# Reshaping a nanobody against a nucleotidyltransferase

The nanobody in this study covered a largely helical surface of a nucleotidyltransferase from the Patescibacteria group. That surface was rich in aspartate and glutamate, interspersed with leucines and lysines. All structures and binding outcomes here were computed, and none was measured in an experiment.

Target sequence: MELREKVEKIRDSLFRAVNRLTDALKQEKSEFIRDSVVQRFEFSFELCWKLMKLVLAYLGSENCNSPRECITVSAGVGLIDNPEKWLDYLELRNLSVHMYSQKMAEDVYELASDFVEDVKKLEKVVEEKLGRVLYNLEYG

Starting nanobody: EVQLVESGGGLVQAGGSLGLSCSASGLKFRSYLWGWYRQAPGKQREFVARISFMGRQSYADTVKGRFTISRDNAKNTVYLQMNSLKPEDTAVYYCSSDKNREDSYWGQGTLVTVSS

Folding the sequences together gives this model.
Amino acid sequence: MELREKVEKIRDSLFRAVNRLTDALKQEKSEFIRDSVVQRFEFSFELCWKLMKLVLAYLGSENCNSPRECITVSAGVGLIDNPEKWLDYLELRNLSVHMYSQKMAEDVYELASDFVEDVKKLEKVVEEKLGRVLYNLEYG
Amino acid sequence: EVQLVESGGGLVQAGGSLGLSCSASGLKFRSYLWGWYRQAPGKQREFVARISFMGRQSYADTVKGRFTISRDNAKNTVYLQMNSLKPEDTAVYYCSSDKNREDSYWGQGTLVTVSS
Repeated sequence: MELREKVEKIRDSLFRAVNRLTDALKQEKSEFIRDSVVQRFEFSFELCWKLMKLVLAYLGSENCNSPRECITVSAGVGLIDNPEKWLDYLELRNLSVHMYSQKMAEDVYELASDFVEDVKKLEKVVEEKLGRVLYNLEYG
Repeated sequence: EVQLVESGGGLVQAGGSLGLSCSASGLKFRSYLWGWYRQAPGKQREFVARISFMGRQSYADTVKGRFTISRDNAKNTVYLQMNSLKPEDTAVYYCSSDKNREDSYWGQGTLVTVSS
């Protein structure tokens, strides 16, 4: 079992999942597209908090065992800078897994582009922490 | 251009109530966390209340149970209902928006004066 390999696999899965979510958001809005956005948001969010869990473990930080705990610890160590938005995404994901409603699906659709932006920020911070480039800091 | 315009301030007797509103334009209202802050003369601006896009509310201890924040996404408006007002609630009240660390906006403020 190798944490670094698990981190890299989930990073790759998340990148592909975010691309699929982005592609759905480019389509003309319809009930099919809205439902697709909900499913892709759910899957991408699951990968996000599991990525947080694995990265925190790899870096020797405090373990976390729930989405809420992982968001909180990630904010504390600087993996994310907007924990209130991530807690809103968590609440939205919890609603989406219990039952479909038109209001929930609209909420996901309206905020999905903000979510994609925040995931891309997370991806960038993770990349920086895993493969820090000290060269620029010394010579720049 | 982003504009946040507070209204509803005024003079009210201690124990009374007052409703504030903040109308927003020039931004995607639903994408933001919305809040109220206040600043009494000679003091630092302090947190009063915040509401997330999902409706999760938080309050300063000094106003909990007396103030209620709400948002109306259809009207691009955030509200602060203030009940059981005290003279120490006298301040300029500011509406704020926050999406991330780099994307925050403030209104001009509305004065609330609570007289004994």

Residues are numbered sequentially along each chain, not by an antibody scheme. Each candidate carried replacements in the nanobody and was compared with the parent, the best design up to that point.

## 1. Replacements in all three loops

The first candidate changed lysine 28 to histidine, phenylalanine 53 to leucine, arginine 56 to glutamate and arginine 101 to asparagine. Its predicted affinity was far lower, and no reliable complex emerged. In the parent, Arg56 formed salt bridges with the target's Glu84, Asp88 and Glu91. A glutamate there would probably be repelled, although the other replacements may also have contributed.

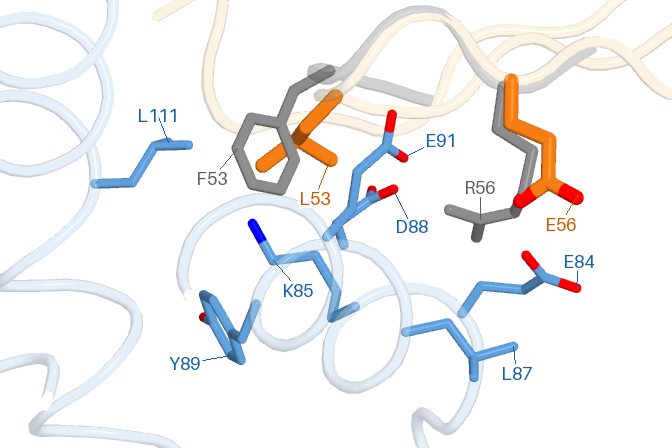
Arginine 56 to glutamate and phenylalanine 53 to leucine, laid onto the parent's pose near target Glu84, Asp88, Glu91 and Leu111, with old side chains gray, new ones orange and target residues blue. Only one of the repeated predictions is pictured each time, with dashes for its possible hydrogen bonds; the text counts only contacts that most of the models share.

## 2. Neighbors in CDR2

Changing serine 52 to tyrosine and phenylalanine 53 to asparagine gave a candidate predicted to bind much more weakly. Its position on the target was uncertain. The parent's Ser52 hydrogen-bonded to target Asp88, while Phe53 rested against target Asp88, Tyr89 and Leu111. Tyrosine may have been too bulky for the first role, and asparagine too polar for the second.

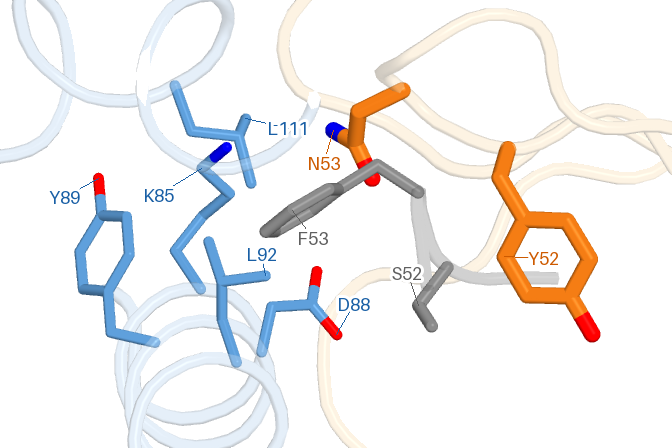
Serine 52 to tyrosine and phenylalanine 53 to asparagine, with target Asp88, Tyr89 and Leu111.

## 3. Along CDR3

This candidate combined aspartate 98 to tyrosine, arginine 101 to serine and serine 104 to histidine. It was expected to be a much stronger binder and became the parent.

Asp98 had made no steady contact, whereas Tyr98 hydrogen-bonded to the backbone of target Asp81 and packed against target Asn82. Arg101 had only leaned on Asp81, but Ser101 added hydrogen bonds through both backbone and side chain. Position 104 had no lasting contact either way, so the gain plausibly came from a better grip on this target loop.

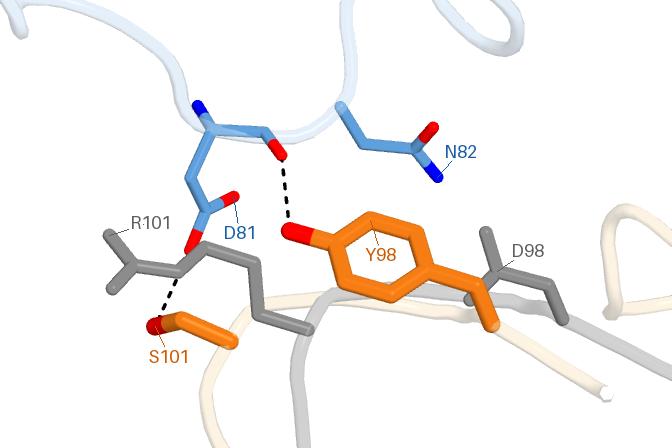
Aspartate 98 to tyrosine and arginine 101 to serine beside target Asp81 and Asn82.

## 4. Four ring-bearing side chains

With arginine 30 to histidine, arginine 50 to phenylalanine, phenylalanine 53 to tyrosine and tyrosine 98 to phenylalanine, predicted affinity was essentially unchanged. The parent was kept.

His30 traded a salt bridge with target Glu110 for hydrogen bonds, and Phe50 traded one with target Glu84 for packing. Tyr53 gained a hydrogen bond to target Asp107, while Phe98, lacking a hydroxyl, lost the one to target Asp81. Gains and losses may have cancelled.

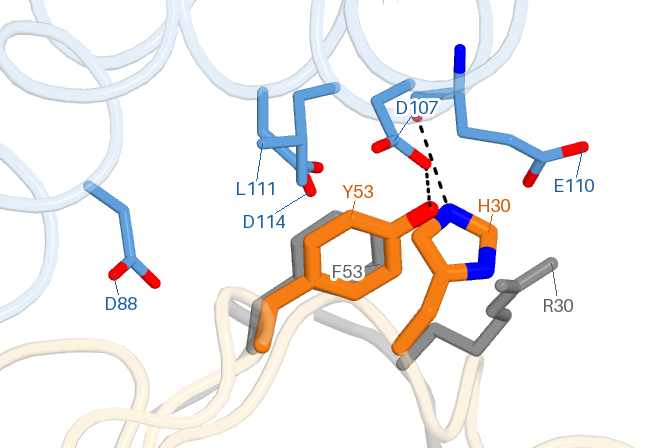
Phenylalanine 53 to tyrosine and arginine 30 to histidine, with target Asp107, Glu110 and Leu111.

## 5. Two aliphatic side chains

Replacing phenylalanine 53 with leucine and serine 101 with valine lowered predicted affinity sharply. Leu53 still touched target Leu111 and picked up target Lys85, but no longer reached target Asp107. Val101 kept the backbone hydrogen bond to target Asp81 but had no hydroxyl to make the side-chain one. Either loss could have mattered.

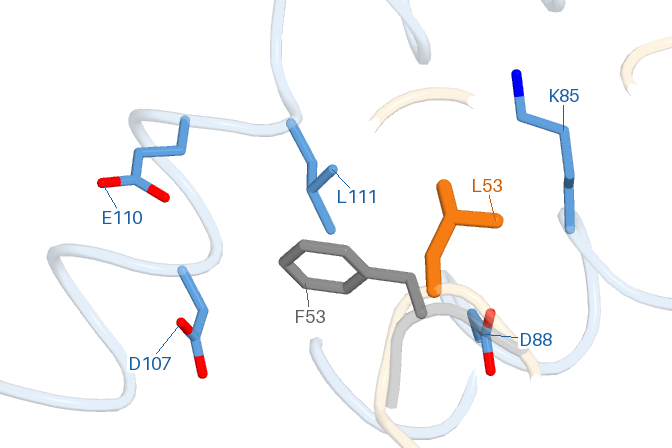
Phenylalanine 53 to leucine among target Lys85, Asp88, Asp107 and Leu111.

## 6. Shorter side chains across the loops

Next came arginine 30 to serine, serine 31 to glycine, methionine 54 to leucine and glutamate 102 to aspartate. The candidate was predicted to bind more tightly and took over as parent.

Leu54 kept methionine's packing against target Asp88, Glu91 and Leu92, adding contact with Asp107 and a backbone hydrogen bond to Asp88. Asp102 formed a salt bridge with target Lys121, where glutamate had held nothing steadily. Ser30 hydrogen-bonded to target Glu110 in place of a salt bridge. Gly31 gave up a hydrogen bond to target Asp114, but the nanobody's Lys28 now paired with that residue. No single replacement could be credited.

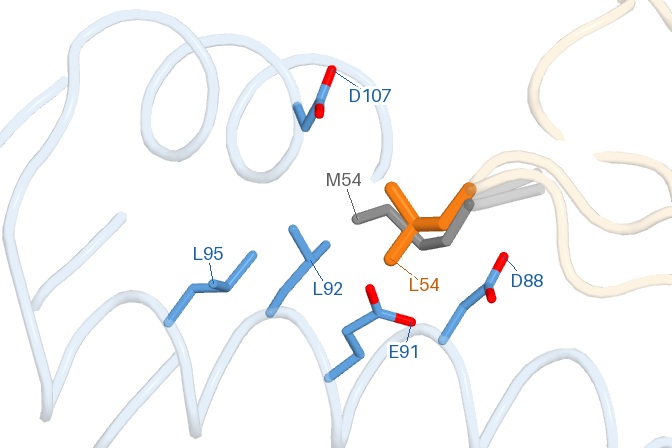
Methionine 54 to leucine, with target Asp88, Glu91, Leu92 and Asp107.

## 7. Positions 28 and 100

Lysine 28 to asparagine, together with asparagine 100 to threonine, made for a much weaker predicted binder with no dependable pose. The parent's Lys28 hydrogen-bonded to target Glu110 and Ser113 and formed a salt bridge with Asp114. Short, neutral asparagine probably could not do the same. Asn100's packing against target Lys121 may also have been disturbed.

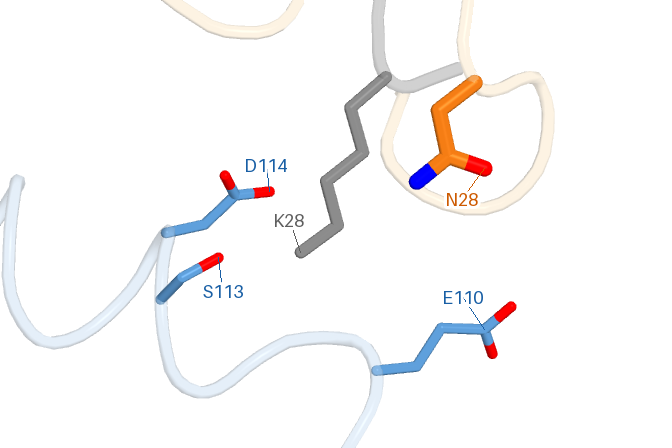
Lysine 28 to asparagine near target Glu110, Ser113 and Asp114.

## 8. Positions 31, 56 and 100

The replacements were glycine 31 to proline, arginine 56 to glutamine and asparagine 100 to lysine. Predicted affinity fell steeply, and the candidate could not be placed with confidence. Glutamine lacked the charge behind Arg56's salt bridges to target Asp88 and Glu91. Proline may have distorted the backbone that bonded to target Lys85, and Lys100 may have been repelled by target Lys121.

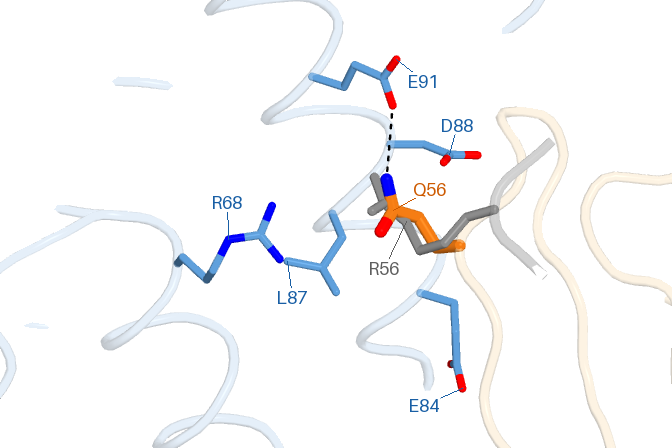
Arginine 56 to glutamine, with target Arg68, Leu87, Asp88 and Glu91.

## 9. Positions 31 and 98

A candidate with glycine 31 to alanine and tyrosine 98 to arginine was expected to be a far weaker binder. Ala31 kept the backbone hydrogen bond to target Lys85, and Arg98 the bond to target Asp81. However, the ring's packing on target Asn82 disappeared, as did the nanobody's backbone bond from Lys99 to Asn82. Positive charge seemed a poor substitute for the ring, though the alanine could share the blame.

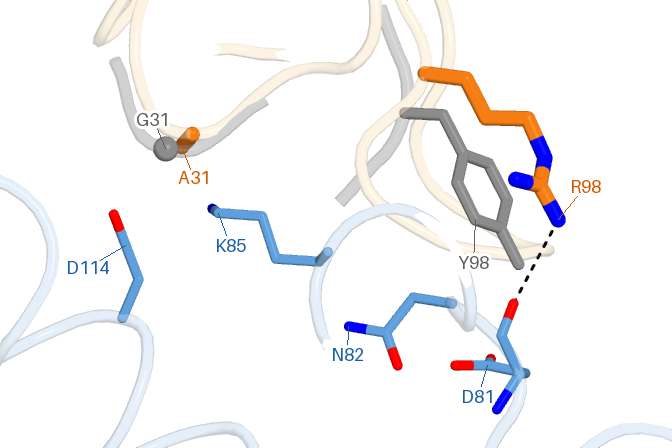
Glycine 31 to alanine and tyrosine 98 to arginine, with target Asp81, Asn82 and Lys85.

## 10. CDR2 and position 101

This candidate changed phenylalanine 53 to serine, leucine 54 to valine, serine 58 to glutamine and serine 101 to glycine. It was predicted to bind far more weakly, without a convincing pose. Shrinking positions 53 and 54 probably thinned the packing around target Leu92 and Leu111. The parent's two serines had also hydrogen-bonded to target Glu84 and Asp81, respectively.

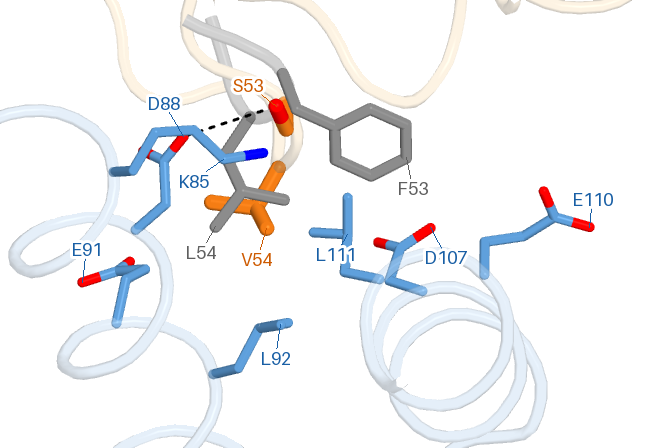
Phenylalanine 53 to serine and leucine 54 to valine, with target Asp88, Leu92, Asp107 and Leu111.

## 11. CDR1 and position 56

After lysine 28 to isoleucine, glycine 31 to arginine and arginine 56 to tryptophan, predicted affinity was much lower. No trustworthy complex was obtained. Neither Ile28 nor Trp56 could make the parent's salt bridges to the target's acidic residues, and Arg31 added bulk where the backbone had approached target Lys85.

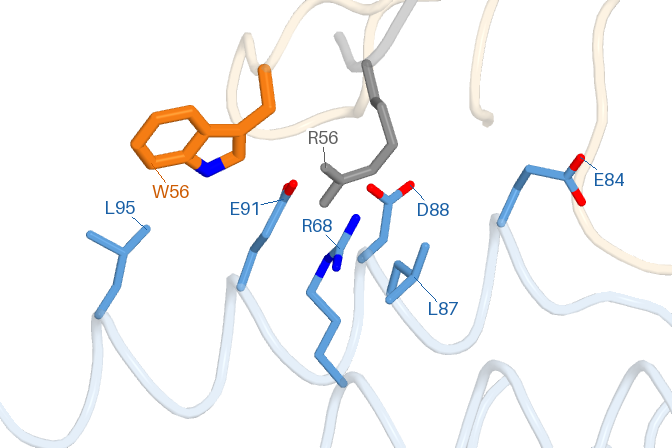
Arginine 56 to tryptophan beside target Leu87, Asp88 and Glu91.

## 12. Positions 30, 33, 56 and 101

Serine 30 to glycine, leucine 33 to arginine, arginine 56 to asparagine and serine 101 to threonine together gave a much weaker expected binder. Its binding mode was unresolved. Gly30 had no hydroxyl for target Glu110, and Asn56 no charge for target Asp88 and Glu91. Arg33 also brought positive charge to where leucine had packed against target Glu84 and Lys85, possibly repelling the lysine.

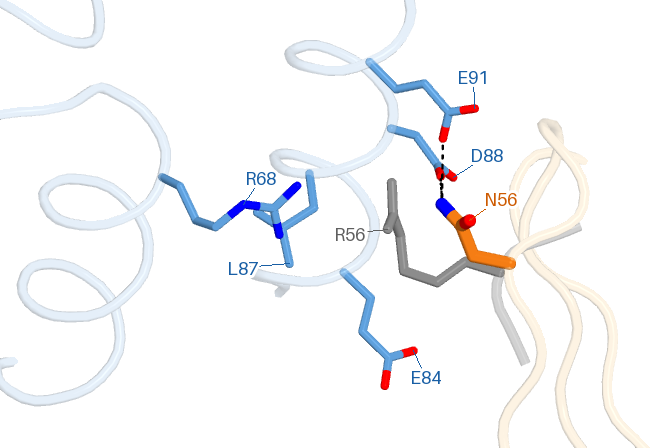
Arginine 56 to asparagine, with target Glu84, Leu87, Asp88 and Glu91.

## 13. Positions 33 and 99

With leucine 33 to isoleucine and lysine 99 to tyrosine, predicted affinity was higher. This candidate became the parent.

Ile33 packed on target Glu84 and Lys85 as leucine had. Tyr99 surrendered salt bridges with target Asp114 and Glu117, but hydrogen-bonded to Asp114, packed against it and kept the backbone bond to target Asn82. Close fit may have outweighed charge, since exposed salt bridges compete with water, though isoleucine's share remained unknown.

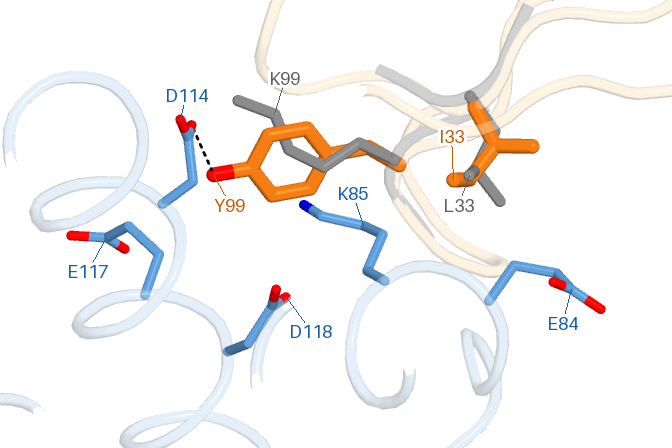
Lysine 99 to tyrosine and leucine 33 to isoleucine, with target Glu84, Lys85, Asp114 and Glu117.

## 14. Positions 98 and 101

Changing tyrosine 98 to lysine and serine 101 to tyrosine yielded a candidate predicted to bind more weakly. Lys98 kept the hydrogen bond to target Asp81's backbone but lost the packing on Asp81 and Asn82. Tyr101 still touched Asp81 and bonded through its backbone, yet lost serine's side-chain hydrogen bond, perhaps because its hydroxyl sat too far out.

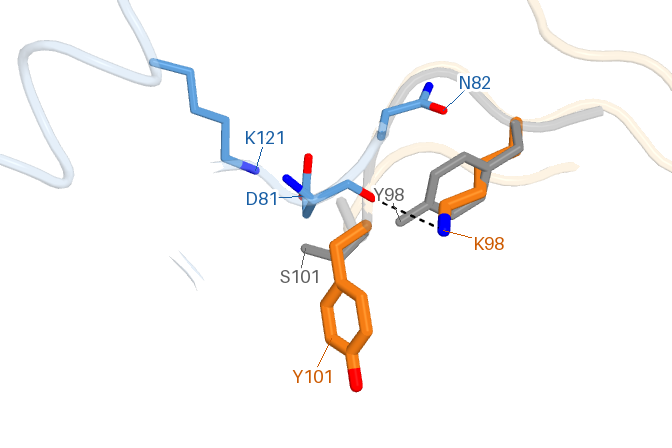
Tyrosine 98 to lysine and serine 101 to tyrosine beside target Asp81 and Asn82.

## 15. Positions 54, 100 and 101

This candidate carried leucine 54 to valine, asparagine 100 to arginine and serine 101 to aspartate. Its predicted affinity was far lower.

Arg100 gained salt bridges with target Asp81 and Asp118, though it lay near the like-charged target Lys121. Asp101 lost steady contact, plausibly repelled by Asp81, and the nanobody's Tyr98 lost its hydrogen bond there too. Val54 no longer reached target Asp107 or bonded to target Asp88. The new salt bridges apparently did not compensate.

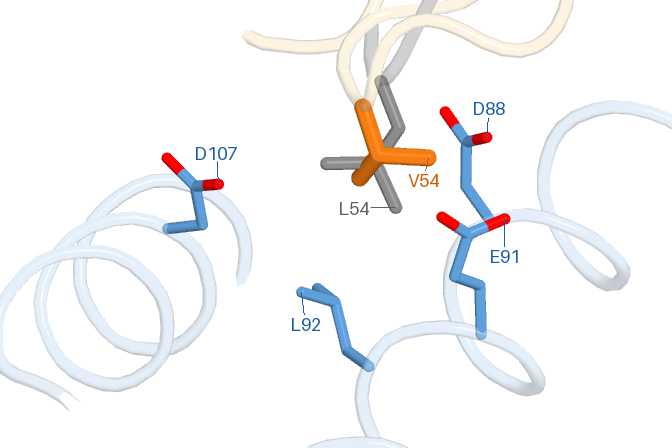
Leucine 54 to valine among target Asp88, Glu91, Leu92 and Asp107.

## 16. Positions 54 and 98

Leucine 54 to histidine with tyrosine 98 to threonine was expected to give a much weaker binder. No reliable pose was found. Polar histidine may have fitted poorly against target Leu92, while threonine was probably too short to cover target Asp81 and Asn82.

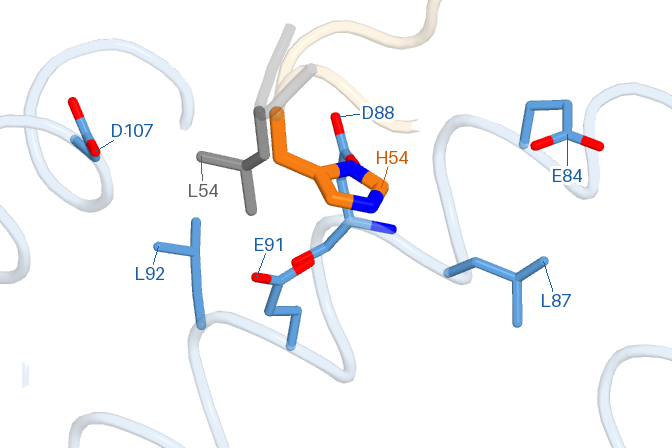
Leucine 54 to histidine, laid onto the parent's pose near target Asp88, Glu91, Leu92 and Asp107.

## The resulting design

Candidate 13 was the best overall, carrying forward the replacements from candidates 3 and 6. It had a confidently modelled interface and was predicted to bind far more tightly than the starting nanobody.

Final nanobody: EVQLVESGGGLVQAGGSLGLSCSASGLKFSGYIWGWYRQAPGKQREFVARISFLGRQSYADTVKGRFTISRDNAKNTVYLQMNSLKPEDTAVYYCSSYYNSDDHYWGQGTLVTVSS

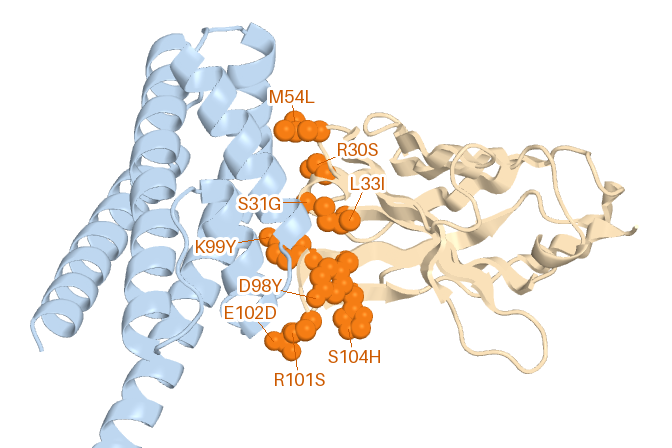
The final complex, with the target pale blue, the nanobody pale orange and side chains that differ from the start as orange spheres.

## What this target wants

Because replacements always came in groups, each preference is an inference. The predictions favored a hydrophobic pair in CDR2: an aromatic ring at nanobody position 53 against target Asp107 and Leu111, and leucine at 54 against target Leu92, with Ser52 bonding to target Asp88.

In CDR3, they favored Tyr98 and the small hydroxyl of Ser101 at the target's Asp81–Asn82 loop, Tyr99 against target Asp114, and Asp102 opposite target Lys121. In CDR1, they favored Ser30 at target Glu110, a compact Gly31 beside target Lys85, and Ile33 against target Glu84 and Lys85.

Positive charge appeared useful in specific places, with Lys28 pairing with target Asp114 and Arg50 with target Glu84. Every candidate that replaced Lys28 or Arg56 had much lower predicted affinity, although Arg56 only packed on target Leu87 in the final model.

The predictions discouraged non-aromatic residues at 53 and 98, valine or histidine at 54, larger side chains at 31, and replacing Ser101. Even on this acidic surface, they favored close packing and well-placed hydrogen bonds over simply adding positive charge.